Mutations in a nanobody directed at a Hyphobacterium RelE/ParE family toxin

A glycine, with no side chain to cover its backbone, lay amid the largely helical site examined on the type II toxin-antitoxin system RelE/ParE family toxin from Hyphobacterium. The binder was a nanobody (VHH), and residues were numbered sequentially along each chain, not by an antibody scheme. Nothing here was measured; all structures and outcomes were computed.

Target sequence: MPKVEYSERARANIKDIGRYTILNWGAQQADKYVGELLQRIEQAMEWPEGAPEIMIGDDIVRKLIIAHHVVYYSIEADRVLIRAILHFSQLPDRLRE

Starting nanobody: QVQLVESGGGLVQPGGSLRLSCAASGFTSRIRAMGWYRQAPGKQRELVARFINGIFAVYADSVKGRFTISGDNAKNTVYLQMNSLKPEDTAVYYCNAQERIRGVPGGYIDYWGQGTQVTVSS

The two are predicted to dock like this:
């Protein structure tokens, strides 16, 4: 079973999502939303090859949509690395790296 | 078997500080969150703080700005730094850990410590 790890960018993304949710809908909603988001990510990573590969710059990554966010990740030899978690409104068109 | 070992409770004066610790062991699956709840006499148990995936912290409004949860997900340990304590913070504080149930969407198992008393009085 691959180990799921979060990059520093992904960790910062999660904190931003939580803060945004607190400001708009309160702490109880942030607890629910962030908890569910992360659990769904890790559940999906039980079969990480289920999403197709895409190229962003020189990197081969995979993309997964959960709720209102796009999760970018890569499969490495001994782990699955979550590289970024971006809200749909944060994406520049189809050119995001 | 799962164990949650709590420490750090006690008696302090208003305005004082305490630091609670909880070490969890015996889990066979990933811990999705760890945190602290409290229960005062005659009241229901309430969330104080939760540390989700060791990344994002959530606090009850009544403790925000005064309490800080921290920890190390790799060591299954969580801490609660409690500053500027008030008499209304008097309660039994329980450590909680949520163990993910593999293959069950949204599923988790709650485990509870035995509780540690925090008393804030002059």
């Amino acid at each position: 079973m691959p180990k799921v790890e979060y990059s520093e960018r992904a960790r910062a993304n999660i904190k931003d999502i939580g803060r945004y949710t607190i400001l708009n809908w309160g702490a109880q909603q942030a607890d629910k939303y962030v908890g569910e988001l992360l659990q769904r990510i890790e559940q999906a990573m039980e079969w990480p090859e289920g999403a197709p590969e895409i190229m962003i710059g020189d990197d081969i990554v995979r993309k997964l949509i959960i709720a209102h966010h796009v999760v970018y990740y890569s499969i490495e030899a001994d782990r699955v690395l979550i590289r970024a978690i971006l809200h749909f409104s944060q994406l520049p068109d189809r050119l995001r790296e | 078997q799962v164990q949650l070992v709590e420490s750090g409770g006690g008696l302090v004066q208003p305005g004082g500080s305490l630091r609670l610790s909880c070490a969890a062991s015996g889990f066979t699956s990933r811990i999705r969150a760890m945190g602290w709840y409290r229960q005062a006499p005659g009241k229901q148990r309430e969330l104080v703080a939760r540390f989700i995936n060791g990344i994002f912290a959530v606090y009850a409004d009544s403790v925000k700005g005064r309490f800080t949860i921290s920890g190390d997900n790799a060591k299954n340990t969580v801490y609660l730094q409690m500053n500027s304590l008030k008499p209304e913070d008097t309660a039994v504080y329980y450590c909680n850990a949520q163990e993910r149930i593999r293959g069950v969407p949204g599923g988790y198992i709650d485990y509870w410590g035995q509780g540690t008393q925090v008393t804030v009085s002059s």

In the starting model, the binder's CDR2 lay across the target surface that included I14, I22, D31 and V34. CDR1 reached the glycine, target G35, as well as V4, Q39 and E42, while CDR3 ran beside target Q39, Q43 and E46. Each mutant was made from the best design so far and compared with it.

The first mutation was R to E at position 50 in CDR2, where the arginine formed a salt bridge with target D31. Predicted affinity decreased sharply. The glutamate put a negative charge beside D31, probably turning attraction into repulsion, and a new salt bridge from binder R32 to D31 did not compensate.

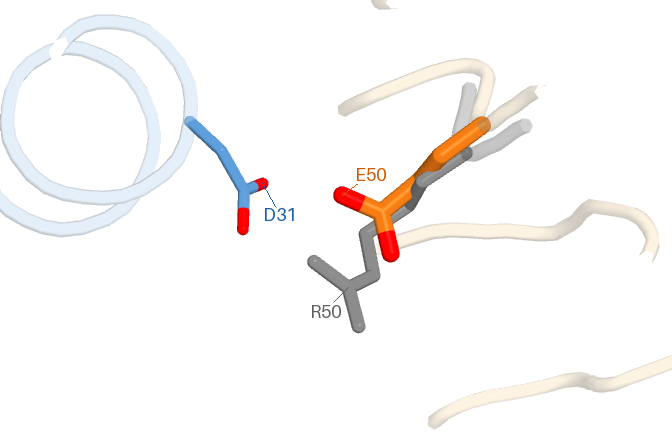
R to E at position 50 beside target D31, with the old side chain gray, the new one orange and the target residue blue. In every panel, a dashed line is a polar contact in that particular model; a bond that most other predictions lack is treated as absent in the text.

In CDR3, R to N at position 102 replaced an arginine that rested against target M1. This decreased predicted affinity. The asparagine only grazed target E46 and may have been too short to make a useful contact from this position.

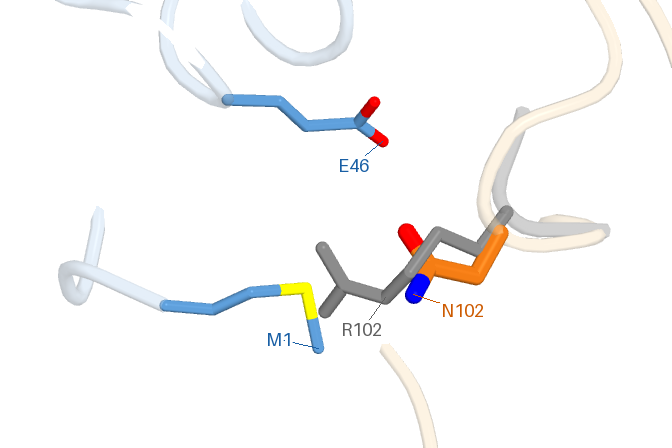
R to N at position 102, with target M1 and E46.

V to N at position 58 altered a CDR2 valine that lay against target A27 and D31. A large decrease in predicted affinity followed. The asparagine still touched A27 and hydrogen-bonded to its backbone, but lost the packing against D31. The new bond apparently did not repay the cost of taking a polar amide out of water.

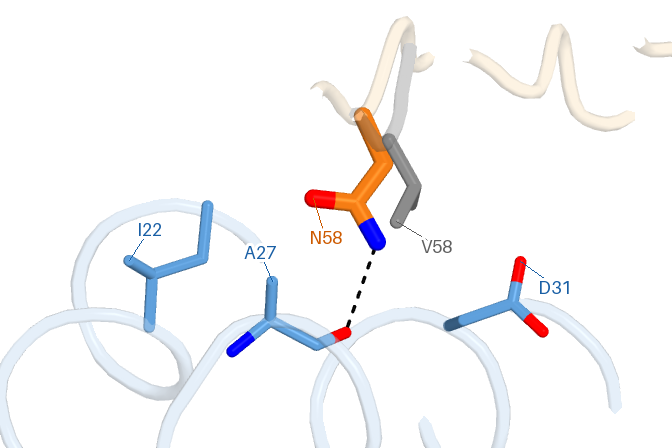
V to N at position 58, with target I22, A27 and D31.

Nearby, F to L at position 56 removed a ring in contact with target G18, I22, A30 and V34. Predicted affinity decreased. Leucine reached only G18 and V34, and binder I52 lost contact with target G35, suggesting that the smaller side chain underfilled this broad nonpolar patch.

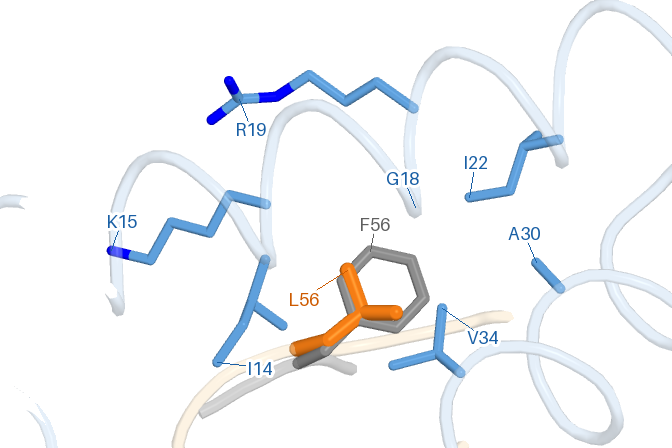
F to L at position 56, with target residues including G18, I22, A30 and V34.

The mutation V to T at position 104 changed a CDR3 residue that only brushed target Q43. Predicted affinity increased, and the mutant became the best design so far. Threonine touched Q43 just as lightly, while binder R102 gained contact with target E46 and binder R100 lost contact with Q43. A hydroxyl on a side chain of similar shape may have suited these polar surroundings, though its own contacts did not explain the gain.

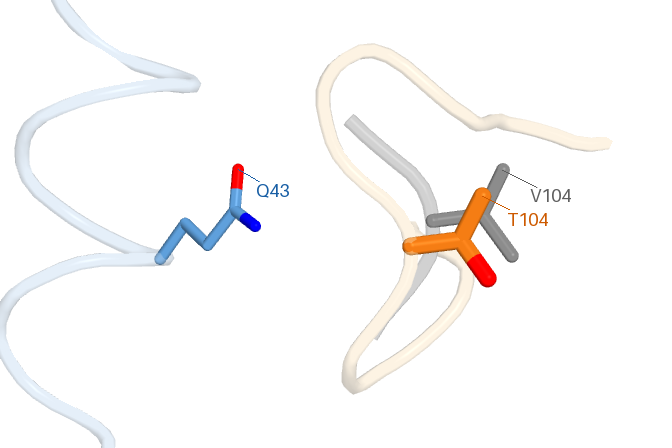
V to T at position 104, with target Q43.

With T104 carried forward, I to N at position 52 replaced a CDR2 side chain nestled against target D31, V34 and G35. Predicted affinity decreased steeply. Asparagine traded that packing for a hydrogen bond to D31, and the contacts of binder V58 with target A27 and binder G103 with target E46 disappeared. The surface beside the target glycine probably needed a nonpolar cover.

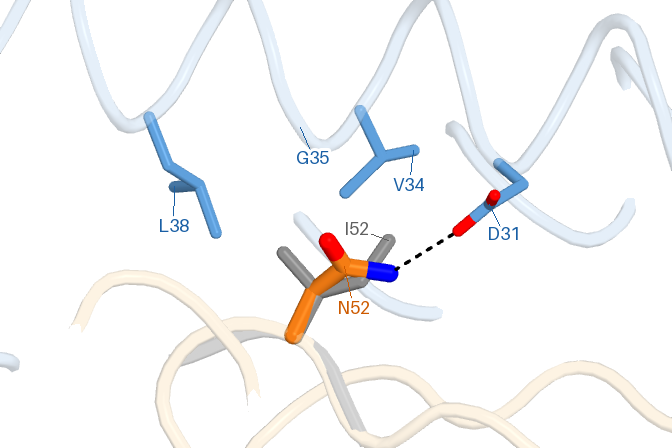
I to N at position 52, with target D31, V34, G35 and L38.

Y to D at position 108 involved a CDR3 tyrosine with no persistent target contact. The result was a decrease in predicted affinity. Aspartate skimmed target Q39 and binder R32 shifted from target G35 to Q39, while binder G107 lost its backbone hydrogen bond to Q39 and binder P105 left target Q43. The tyrosine may have helped hold the loop in shape.

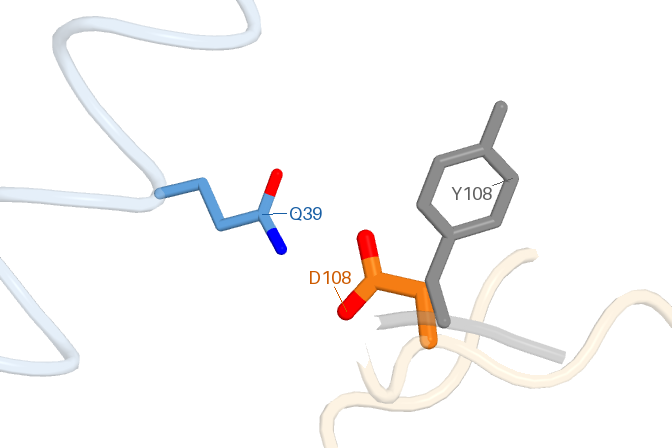
Y to D at position 108, with target Q39.

G to Q at position 103 added a side chain to a CDR3 glycine whose backbone hydrogen-bonded to target E46. Predicted affinity decreased for this mutant. Glutamine made no lasting target contact, although binder R102 gained a salt bridge with E46. The loop possibly relied on a backbone conformation that glycine adopts most easily.

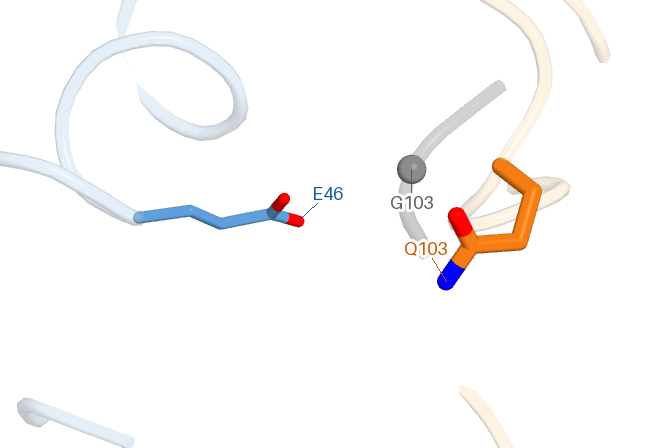
G to Q at position 103, with target E46.

R to I at position 102 replaced the arginine that now leaned on target E46. Again predicted affinity decreased. Isoleucine made only glancing contact with target M1 and E46, and binder R32 and P105 lost their packing. As with asparagine, the loss of reach and positive charge near a glutamate was a plausible cause.

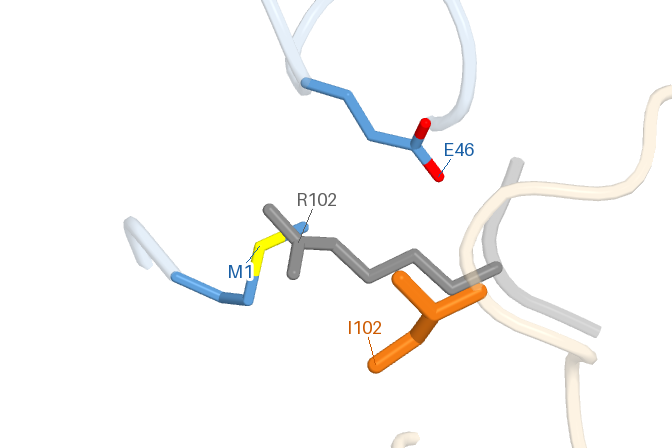
R to I at position 102, with target M1 and E46.

In CDR1, R to V at position 32 exchanged the arginine lying over target G35. The mutation decreased predicted affinity. Valine kept no regular contact with the target, presumably because it could not span the distance to the helix.

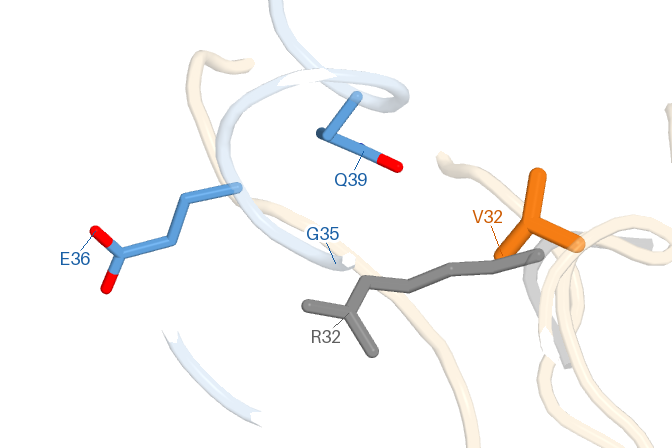
R to V at position 32, with target G35, E36 and Q39.

R to Y at position 32 put an aromatic ring in place of the same arginine over target G35. Here predicted affinity decreased greatly. Tyrosine touched target G35 and Q39 and hydrogen-bonded to the G35 backbone, but binder I52 lost contact with target V34 and binder G107 lost its bond to Q39. The rigid ring seemed to reach the helix at its neighbours' expense, whereas arginine was both long and flexible.

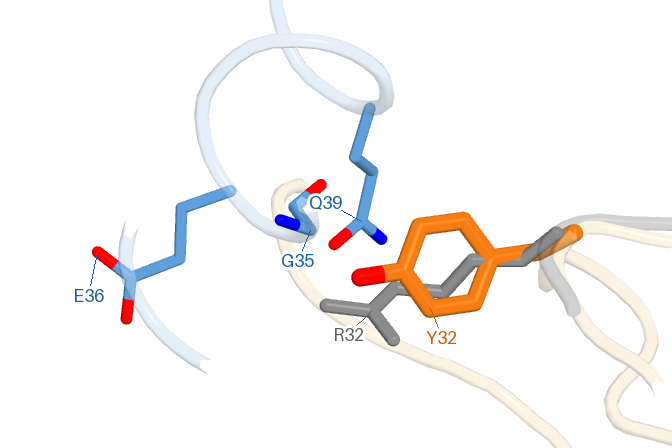
R to Y at position 32, with target G35, E36 and Q39.

T to Q at position 104 lengthened the side chain that lightly touched target Q43. Predicted affinity decreased. Glutamine brushed target Q39 instead, and binder R102 came away from target E46. Polarity alone thus appeared insufficient here, and the compact shape of threonine probably mattered too.

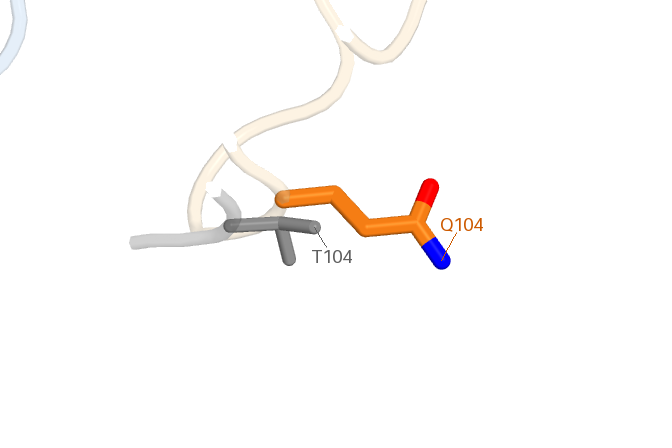
T to Q at position 104, with no target residue near enough to be drawn.

P to S at position 105 replaced a CDR3 proline that sat against target Q43. An increase in predicted affinity made this mutant, which also carried T104, the best design so far. Serine scarcely touched Q43, but the backbone of binder T104 gained a hydrogen bond to it, and binder R30 gained packing against target V4. Removing the proline ring may have freed the loop to turn its backbone toward the helix.

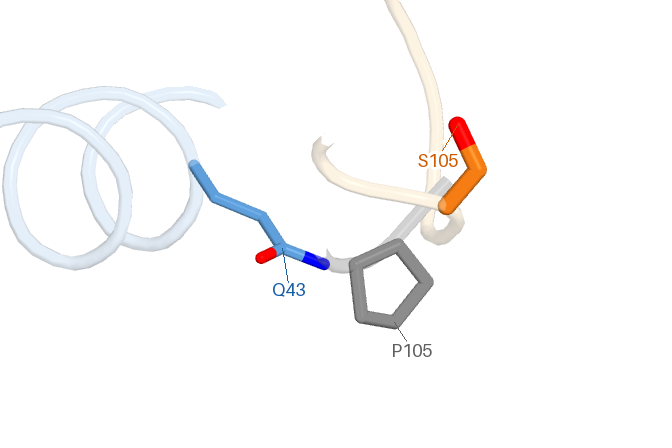
P to S at position 105, with target Q43.

With T104 and S105 retained, Y to L at position 108 changed the tyrosine that still had no stable target contact. Predicted affinity decreased markedly. Leucine settled against target Q39, and binder R100 and G107 lost their hydrogen bonds to that residue, despite gains elsewhere. Both replacements of the tyrosine had broken the G107 bond, consistent with a role in supporting the loop.

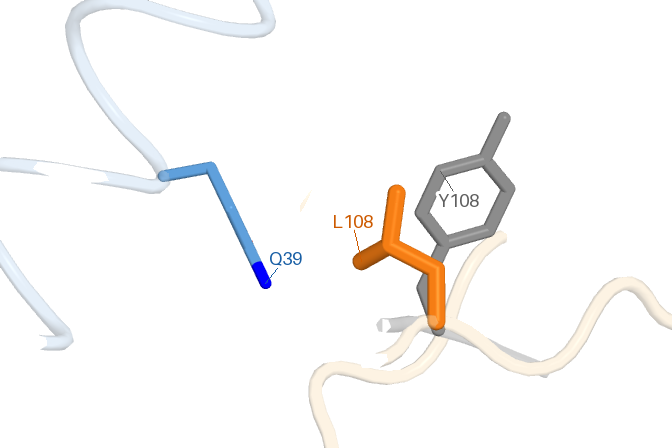
Y to L at position 108, with target Q39.

V to P at position 58 substituted the valine touching target A27 and D31. The decrease in predicted affinity was large. Proline kept only the D31 contact, and binder R30 lost its hold on target V4, although other contacts formed. Neither proline nor asparagine packed against both A27 and D31, which suggested that the shape of valine mattered.

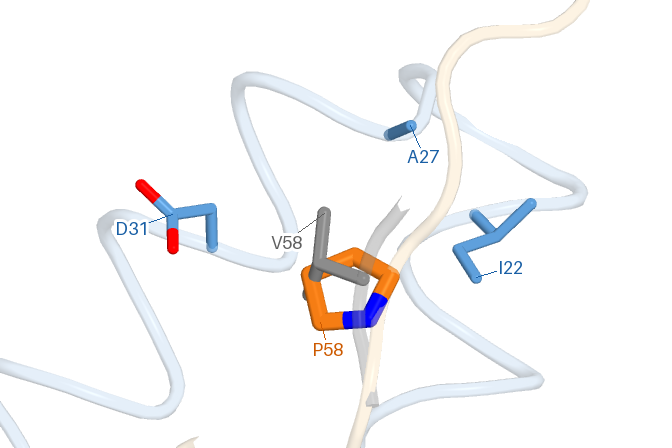
V to P at position 58, with target I22, A27 and D31.

G to A at position 103 added a methyl group to the glycine bonded through its backbone to target E46. Predicted affinity decreased sharply. Alanine lost that bond and merely grazed target Q43, while binder R100 left target Q39 and formed a salt bridge with E46. Even a small side chain appeared to rearrange the loop.

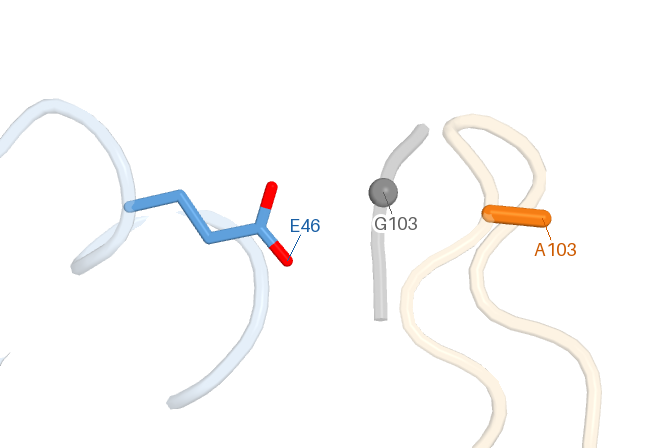
G to A at position 103, with target E46.

G to R at position 103 placed a positive charge on the same glycine, next to its target partner E46. This decreased predicted affinity. The backbone bond to E46 survived, but binder R100 again gained a salt bridge with E46 and lost its hydrogen bond to target Q39. Loss of the backbone bond therefore could not explain every decrease at this position, and a need for the flexibility of glycine seemed more likely.

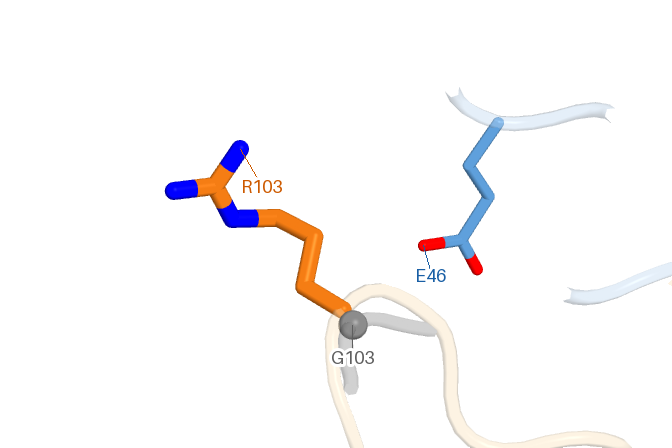
G to R at position 103, with target E46.

The best design overall combined V to T at position 104 with P to S at position 105. Its predicted affinity was greatly increased over that of the starting nanobody, and its interface was modelled with confidence.

Final nanobody: QVQLVESGGGLVQPGGSLRLSCAASGFTSRIRAMGWYRQAPGKQRELVARFINGIFAVYADSVKGRFTISGDNAKNTVYLQMNSLKPEDTAVYYCNAQERIRGTSGGYIDYWGQGTQVTVSS

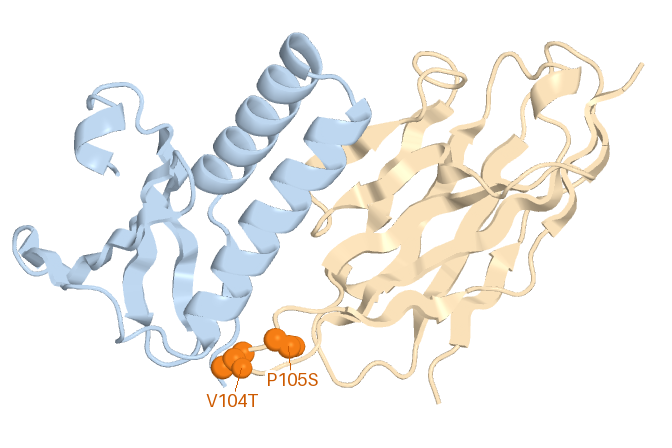
The final complex, with the target pale blue, the binder pale orange and the side chains that differ from the start as orange spheres.

Taken together, the predictions favored a binder with a nonpolar CDR2 core: isoleucine at 52 over target V34 and G35, an aromatic ring at 56 spanning target G18, I22, A30 and V34, and valine at 58 against target A27 and D31. Beside this core they favored a positive charge at 50 to pair with target D31, and elsewhere long, flexible arginines at 32 and 102. Binder R30, N53, I55 and R100 also carried contacts but were not varied.

In CDR3, the predictions favored a loop that offered backbone hydrogen bonds to target Q39, Q43 and E46, with glycine at 103, small hydroxyl-bearing residues at 104 and 105, and tyrosine at 108. They disfavored a negative charge facing target D31, polar or smaller residues in the CDR2 core, proline at 58, a side chain at 103, and new contacts made at the cost of the existing hydrogen bonds to target Q39.